# Side-chain swaps in a minibinder against MutT

The target was the DNA mismatch repair protein MutT from the Terrabacteria group.

Target sequence: MDTRVTGLLVEDGKVLLLDQDTDGPRRWSLPGGRVEEGEQLGDALVREMHEETGVEVEVGRLLYLCDHIVPEKNLHVVHITFEVRRLGGSLGEITEGLDSRPIRGVEFVKTGDLPHLGFSERFVQLIEDGFPGAGSYMGPKSAIGL

Starting binder sequence: GKQERVTAMVNSRTANIREKAIEAAEKGDRDLAYIVYYFPAELIEIAEYEMDFLGITDEDFRSFILNFLEDVRAEVQGILAEVLQ

Backbone model:
């Protein structure tokens, strides 16, 4: 079972996203990555945010958990998303590990424009409502439109 | 409105799926092929949840979205059939 952490950084009604050359058809995603052996969740998220976006962050509220199963690959991924706040850093100074997928850029995108980048309206509504059910298990990844 | 936002999400997620399927088939890249193979099925689930969440009950619209995604799924499966045999 693999664990991935992601950060939701919202500033002035905009969400920080990666434009990333992934293995699959999807381009735009929340910044984050795999939790490494011996690494606590918050530390993994601070590390991934810096590597992928150049931003130093403070980890805040747990927003949700969801999971995703790919039976043919014997893969079960738990996705854990935290609210984050910017402390500093240099937005766009990307430093990736050896096994990272290429990142073409990092951008703040208006929450209302997220469906054009493949995010569900349900996810947009959660952001705009301030995640009233923060800290909940929200079922499979598809149930929240990720 | 709500229907347009669902359509935008679906269009964005399917924009380059045919290209990725062809790439996987041409390179014999089985890892990419599995990701692309399951992507439309996952999107069907997302679209169903989305339309239910938004209270979209228009049967013509729902059928349009789901039939489009099933067509994408069938095309992707056809392109990938040989590499995933």
């Amino acid at each position: 079972m693999d664990t991935r952490v992601t950060g939701l950084l919202v500033e002035d009604g905009k969400v920080l996203l990666l434009d990333q050359d992934t293995d699959g058809p999807r381009r735009w995603s929340l910044p984050g990555g795999r939790v490494e052996e011996g690494e606590q969740l918050g530390d993994a998220l601070v590390r991934e945010m810096h590597e992928e976006t150049g931003v130093e962050v403070e980890v805040g509220r747990l927003l949700y958990l969801c999971d995703h199963i790919v039976p043919e690959k014997n893969l079960h991924v738990v996705h854990i998303t935290f609210e984050v706040r910017r402390l500093g850093g240099s937005l766009g100074e990307i430093t990736e590990g050896l096994d990272s997928r290429p990142i073409r850029g990092v951008e703040f995108v208006k929450t209302g424009d997220l469906p054009h980048l493949g995010f569900s309206e349900r996810f947009v509504q959660l952001i705009e409502d301030g995640f009233p059910g923060a800290g909940s298990y929200m079922g499979p990844k598809s149930a929240i439109g990720l | 409105g709500k229907q347009e936002r669902v359509t935008a999400m679906v269009n964005s997620r399917t924009a380059n799926i045919r290209e990725k399927a062809i790439e996987a088939a041409e390179k014999g890249d089985r890892d990419l092929a599995y990701i692309v193979y399951y992507f439309p099925a996952e999107l069907i689930e997302i679209a169903e949840y989305e339309m239910d969440f938004l209270g979209i009950t228009d049967e013509d619209f729902r059928s349009f979205i789901l039939n489009f995604l099933e067509d994408v799924r069938a095309e992707v499966q056809g392109i990938l059939a040989e590499v995933l045999q």

All structures and binding effects were computed, not measured.

## 1. Candidate I35N

The first swap replaced I35, in the binder's second helix, which lay against target D23. In this binder, I35N boosted predicted binding and entered the parent sequence. Asparagine hydrogen-bonded to target K73 and the D23 backbone, suggesting that an amide suited this polar patch better than a hydrocarbon.

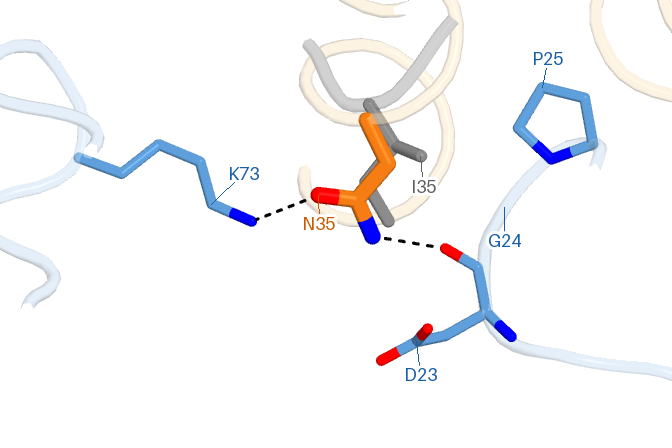
I35N near target D23 and K73, with the old side chain gray, the new one orange and target residues blue. In every panel, a dashed line is a polar contact in that particular model; the text follows the consensus of the predictions, so the two can differ.

## 2. Candidate I17L

I17, in the binder's first helix, touched target loop residue P25. The I17L variant was predicted to bind far more weakly than the parent sequence and was dropped. Leucine still reached P25, but binder M9 lost target F119 and S120, and binder R13 lost its packing against target R26. The altered branching may have shifted the helix.

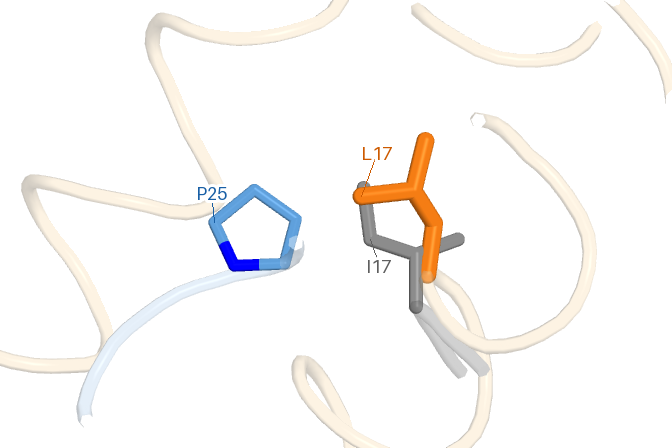
I17L beside target P25.

## 3. Candidate N16Y

Binder N16, in the first helix, only grazed target P25 and R27. The N16Y mutant was expected to bind more avidly than the parent sequence and was kept. Tyrosine lay against target P25, R26 and R27 and hydrogen-bonded to D21. Its long ring and polar tip probably engaged loop surface beyond asparagine's reach.

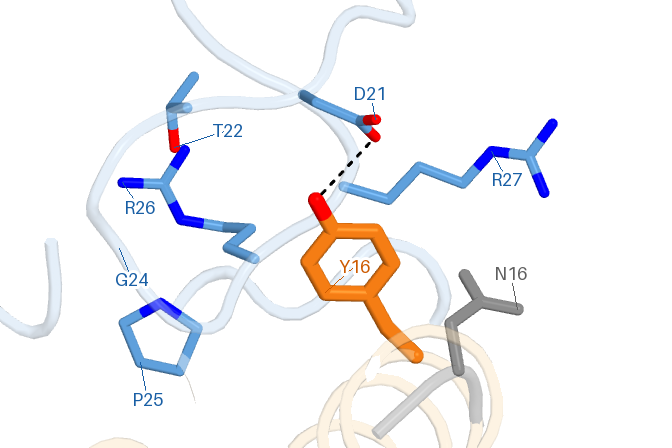
N16Y with target D21, P25, R26 and R27.

## 4. Candidate A8S

A8, in the binder's first helix, rested against target P115 and H116. In the prediction, A8S seemed to hurt binding, so alanine stayed. Serine touched P115 but lost H116. Its hydroxyl found no hydrogen-bond partner on the target, so a nonpolar group probably fitted better.

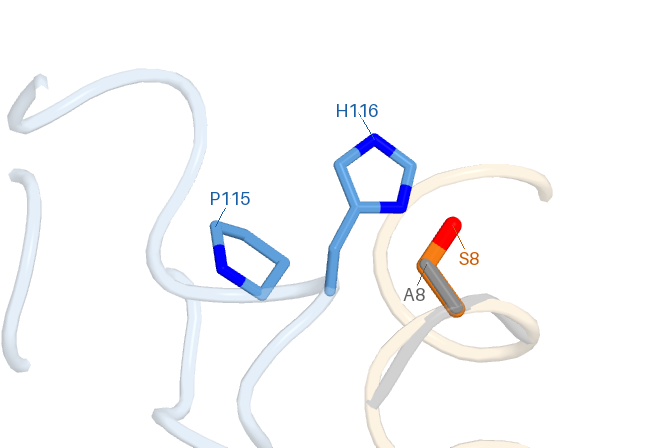
A8S beside target P115 and H116.

## 5. Candidate R5L

Binder R5, early in the first helix, touched target P115 and formed a salt bridge with E121. R5L improved computed binding and joined the parent sequence. Leucine contacted both residues without the charge pair. The salt bridge was perhaps worth less than nonpolar contact from a less flexible side chain.

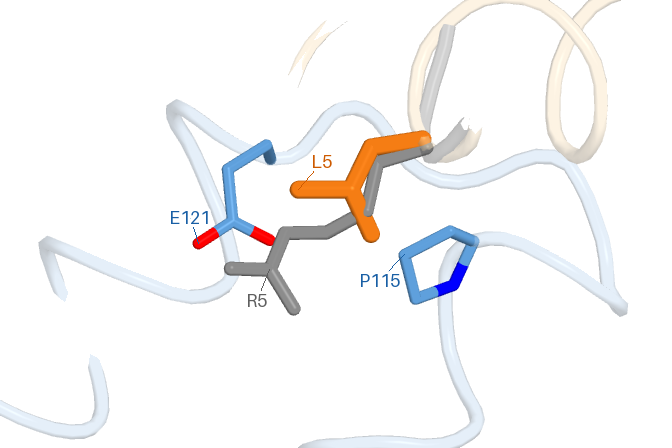
R5L with target P115 and E121.

## 6. Candidate F39W

F39, in the binder's second helix, covered target D23, G24 and P25. The F39W variant showed predicted binding on par with the parent sequence and was not adopted. Tryptophan kept these contacts and hydrogen-bonded to the D23 backbone. Losses elsewhere, including a backbone hydrogen bond between binder N35 and target K73, may have cancelled the gain.

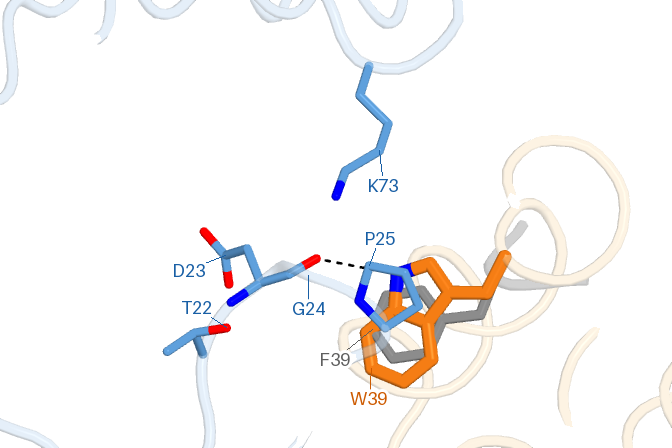
F39W against target D23, G24 and P25.

## 7. Candidate E50Y

Binder E50, in the second helix, touched target S120 and E121 and hydrogen-bonded to the backbone of E121 and R122. The E50Y mutant was expected to bind far less avidly than the parent sequence and was discarded. Tyrosine retained the other contacts but lost the R122 bond. The carboxylate had probably capped backbone amides at the start of a target helix, a job that a bulky, neutral phenol would do poorly.

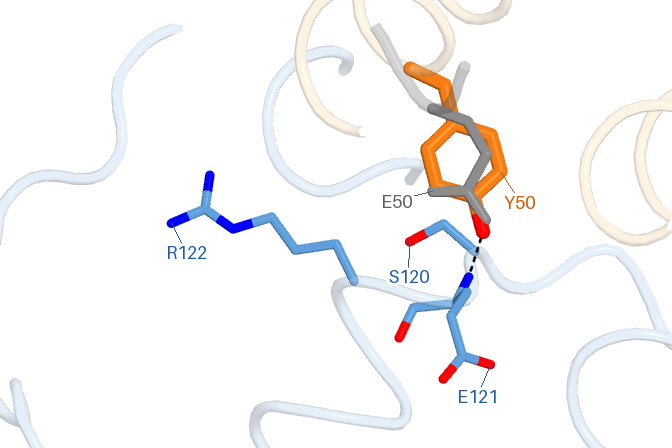
E50Y with target S120, E121 and R122.

## 8. Candidate Y16R

Binder Y16 spanned target P25 to R27 and hydrogen-bonded to D21. Y16R appeared to weaken modelled binding, and tyrosine remained. Arginine covered the same stretch but bonded to the backbone of target T22 and G24 instead of D21. Binder R13 and I17 no longer nestled against target P25, suggesting a poorer fit around the loop.

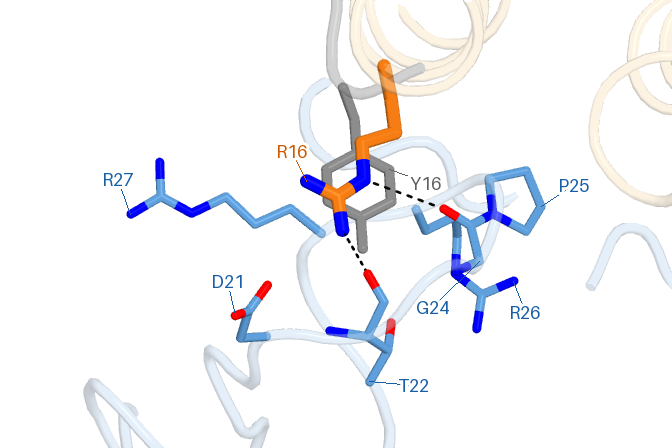
Y16R near target D21, T22, G24 and P25.

## 9. Candidate F53W

F53, late in the binder's second helix, leaned on target R122 and Q125. F53W left predicted binding essentially unaltered, so phenylalanine stayed. Tryptophan also reached target E121, but the smaller ring apparently already supplied the useful contact with this helix.

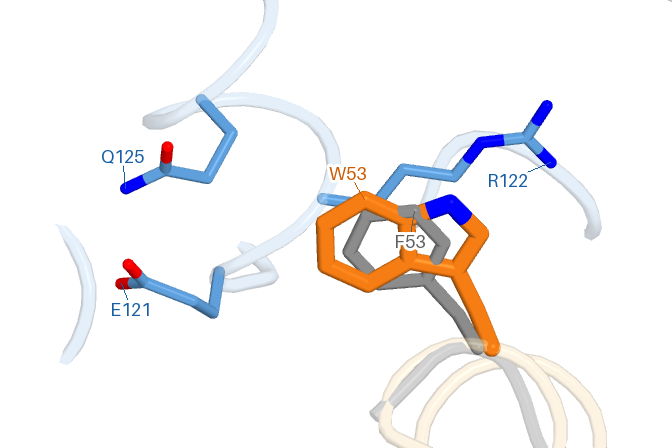
F53W beside target E121, R122 and Q125.

## 10. Candidate L5Y

Binder L5 contacted target P115 and E121. The L5Y variant was predicted to match the parent sequence in binding and was set aside. Tyrosine touched only E121. The position seemed to accept either large, uncharged side chain, even without the proline contact.

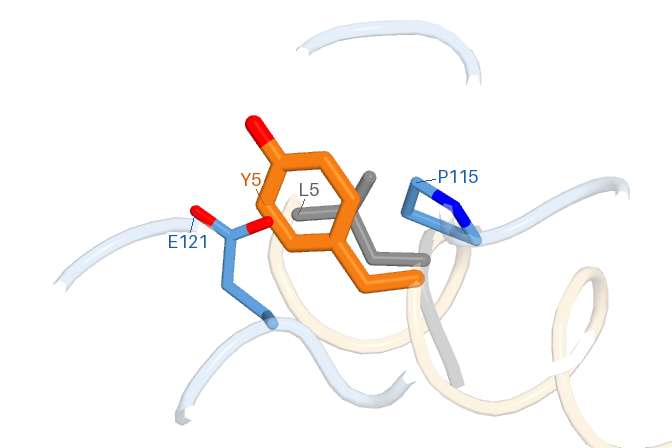
L5Y with target P115 and E121.

## 11. Candidate N35D

Binder N35 touched target D23 and hydrogen-bonded to K73. The N35D mutant was expected to bind less avidly than the parent sequence and was rejected. Aspartate formed a salt bridge with K73 but brought negative charge close to D23. Repulsion probably outweighed attraction, favoring a neutral, polar residue between these opposite charges.

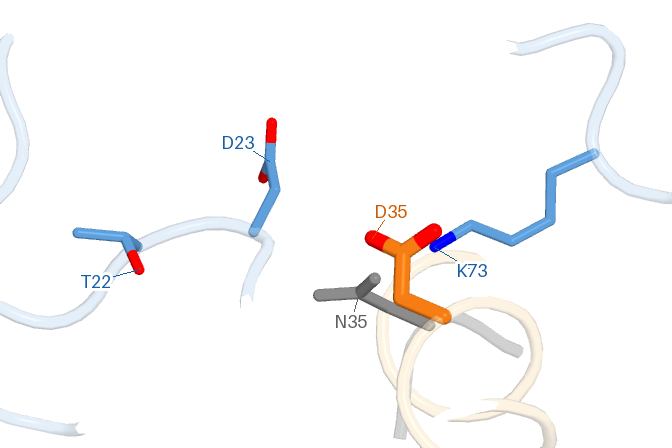
N35D near target D23 and K73.

## 12. Candidate A8L

The methyl group of binder A8 met target P115 and H116. A8L seemed not to matter for computed binding, and alanine was retained. Leucine preserved both contacts, suggesting that the site tolerated extra nonpolar bulk without rewarding it.

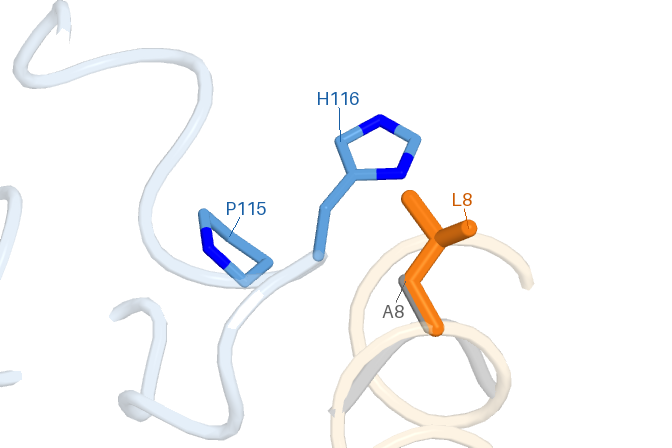
A8L beside target P115 and H116.

## 13. Candidate M9W

Binder M9, in the first helix, lay against target G118 and F119 and shared a backbone-to-backbone hydrogen bond with P115. M9W sharply reduced predicted binding and was dropped. Tryptophan added contact with target S120 and a bond to the G118 backbone, but the P115 bond vanished, and binder N35 and Y38 lost contacts with target K73. The rigid ring probably unseated the binder where flexible methionine had fitted.

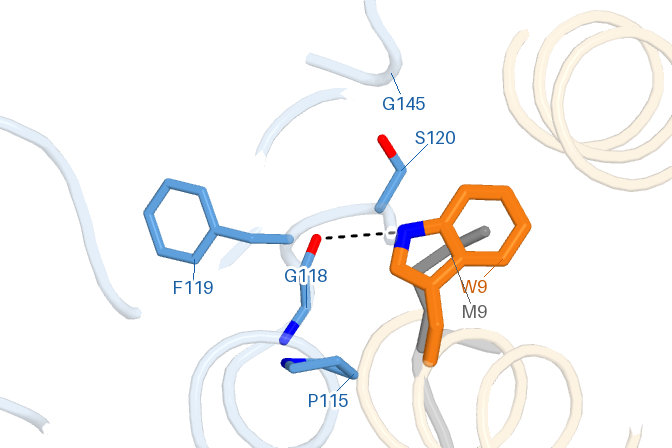
M9W with target P115, G118, F119 and S120.

## 14. Candidate Y38S

Y38, in the binder's second helix, rested on target E72 and K73. The Y38S variant showed modelled binding comparable to the parent sequence and was not carried forward. Serine hydrogen-bonded to K73, while binder Y37 came into contact with both target residues, perhaps standing in for the missing ring.

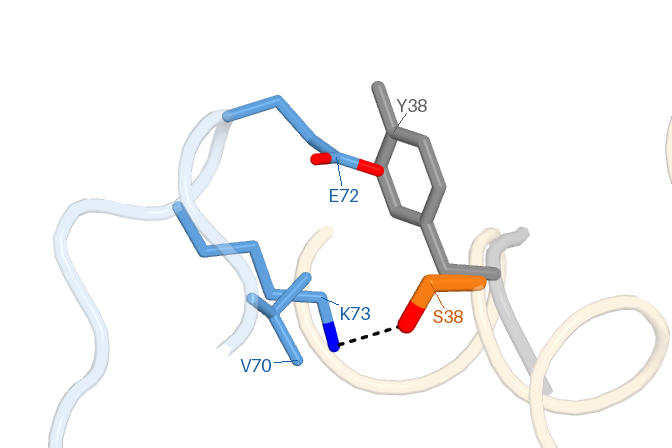
Y38S near target V70, E72 and K73.

## 15. Candidate L54D

L54, at the end of the binder's second helix, touched target E121. The L54D mutant was expected to bind less tightly than the parent sequence, so leucine stayed. Aspartate scarcely reached E121, and binder A8 lost target P115. A short acid was probably a poor substitute for nonpolar contact along the glutamate.

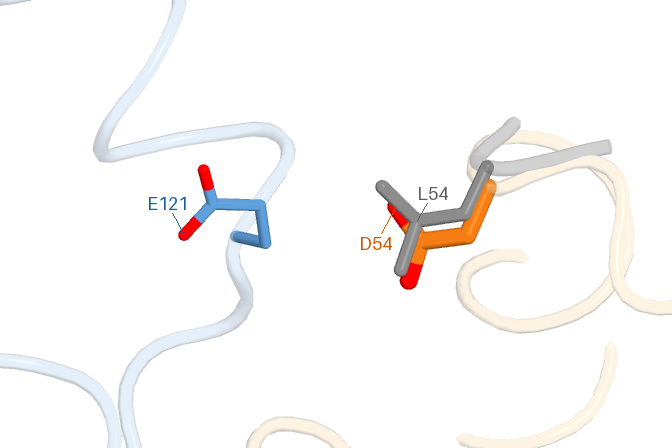
L54D beside target E121.

## 16. Candidate S12A with R13N

Two swaps came together in the binder's first helix. S12 had touched target L117 and hydrogen-bonded to the backbone of H116 and G118. Binder R13 had bonded to the target backbone at P25, G118, G145 and L146, while lying near positively charged R26.

Together, the swaps seemed to help predicted binding, and both were kept. A12 retained only the L117 contact, and N13 touched G118 and bonded to its backbone. The loss of hydrogen bonds did not explain the gain. Relief of repulsion from R26 may have contributed, but neither swap was tested alone.

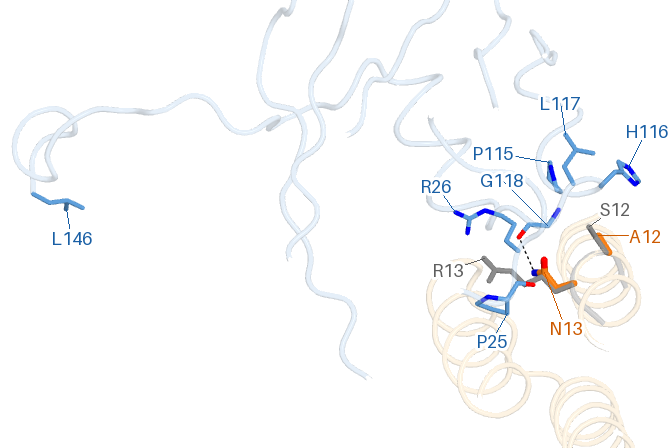
S12A and R13N with target R26, H116, L117 and G118.

## The final design and the target's preferences

The best design carried R5L, S12A, R13N, N16Y and I35N. It was predicted to bind far better than the start, with a confidently modelled interface.

Final binder sequence: GKQELVTAMVNANTAYIREKAIEAAEKGDRDLAYNVYYFPAELIEIAEYEMDFLGITDEDFRSFILNFLEDVRAEVQGILAEVLQ

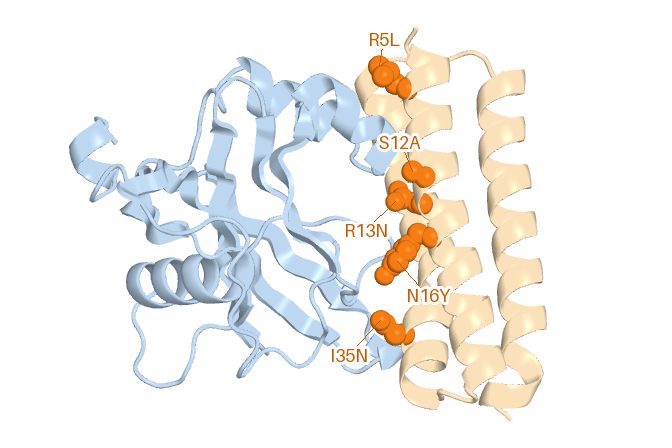
The final complex, with the target pale blue, the binder pale orange and side chains that differ from the start as orange spheres.

The predictions favored keeping binder M9 against target G118, I17 against target P25, and E50 at the backbone of target E121 and R122. The swaps tried at these positions were the most costly. Along the target loop from D21 to R27, they favored tyrosine at binder position 16, and between target D23 and K73, a neutral amide at position 35.

Near target P115 to E121, the preferred binder had a large, uncharged side chain at 5, nonpolar ones at 8 and 54, and alanine at 12 paired with asparagine at 13. Larger rings at 39 and 53 brought no predicted benefit, and the ring at 38 was replaceable. The predictions argued against a bulky aromatic at 9 or 50, altered branching at 17, serine at 8, arginine at 16, and an acid at 35 or 54 beside the target's own acids.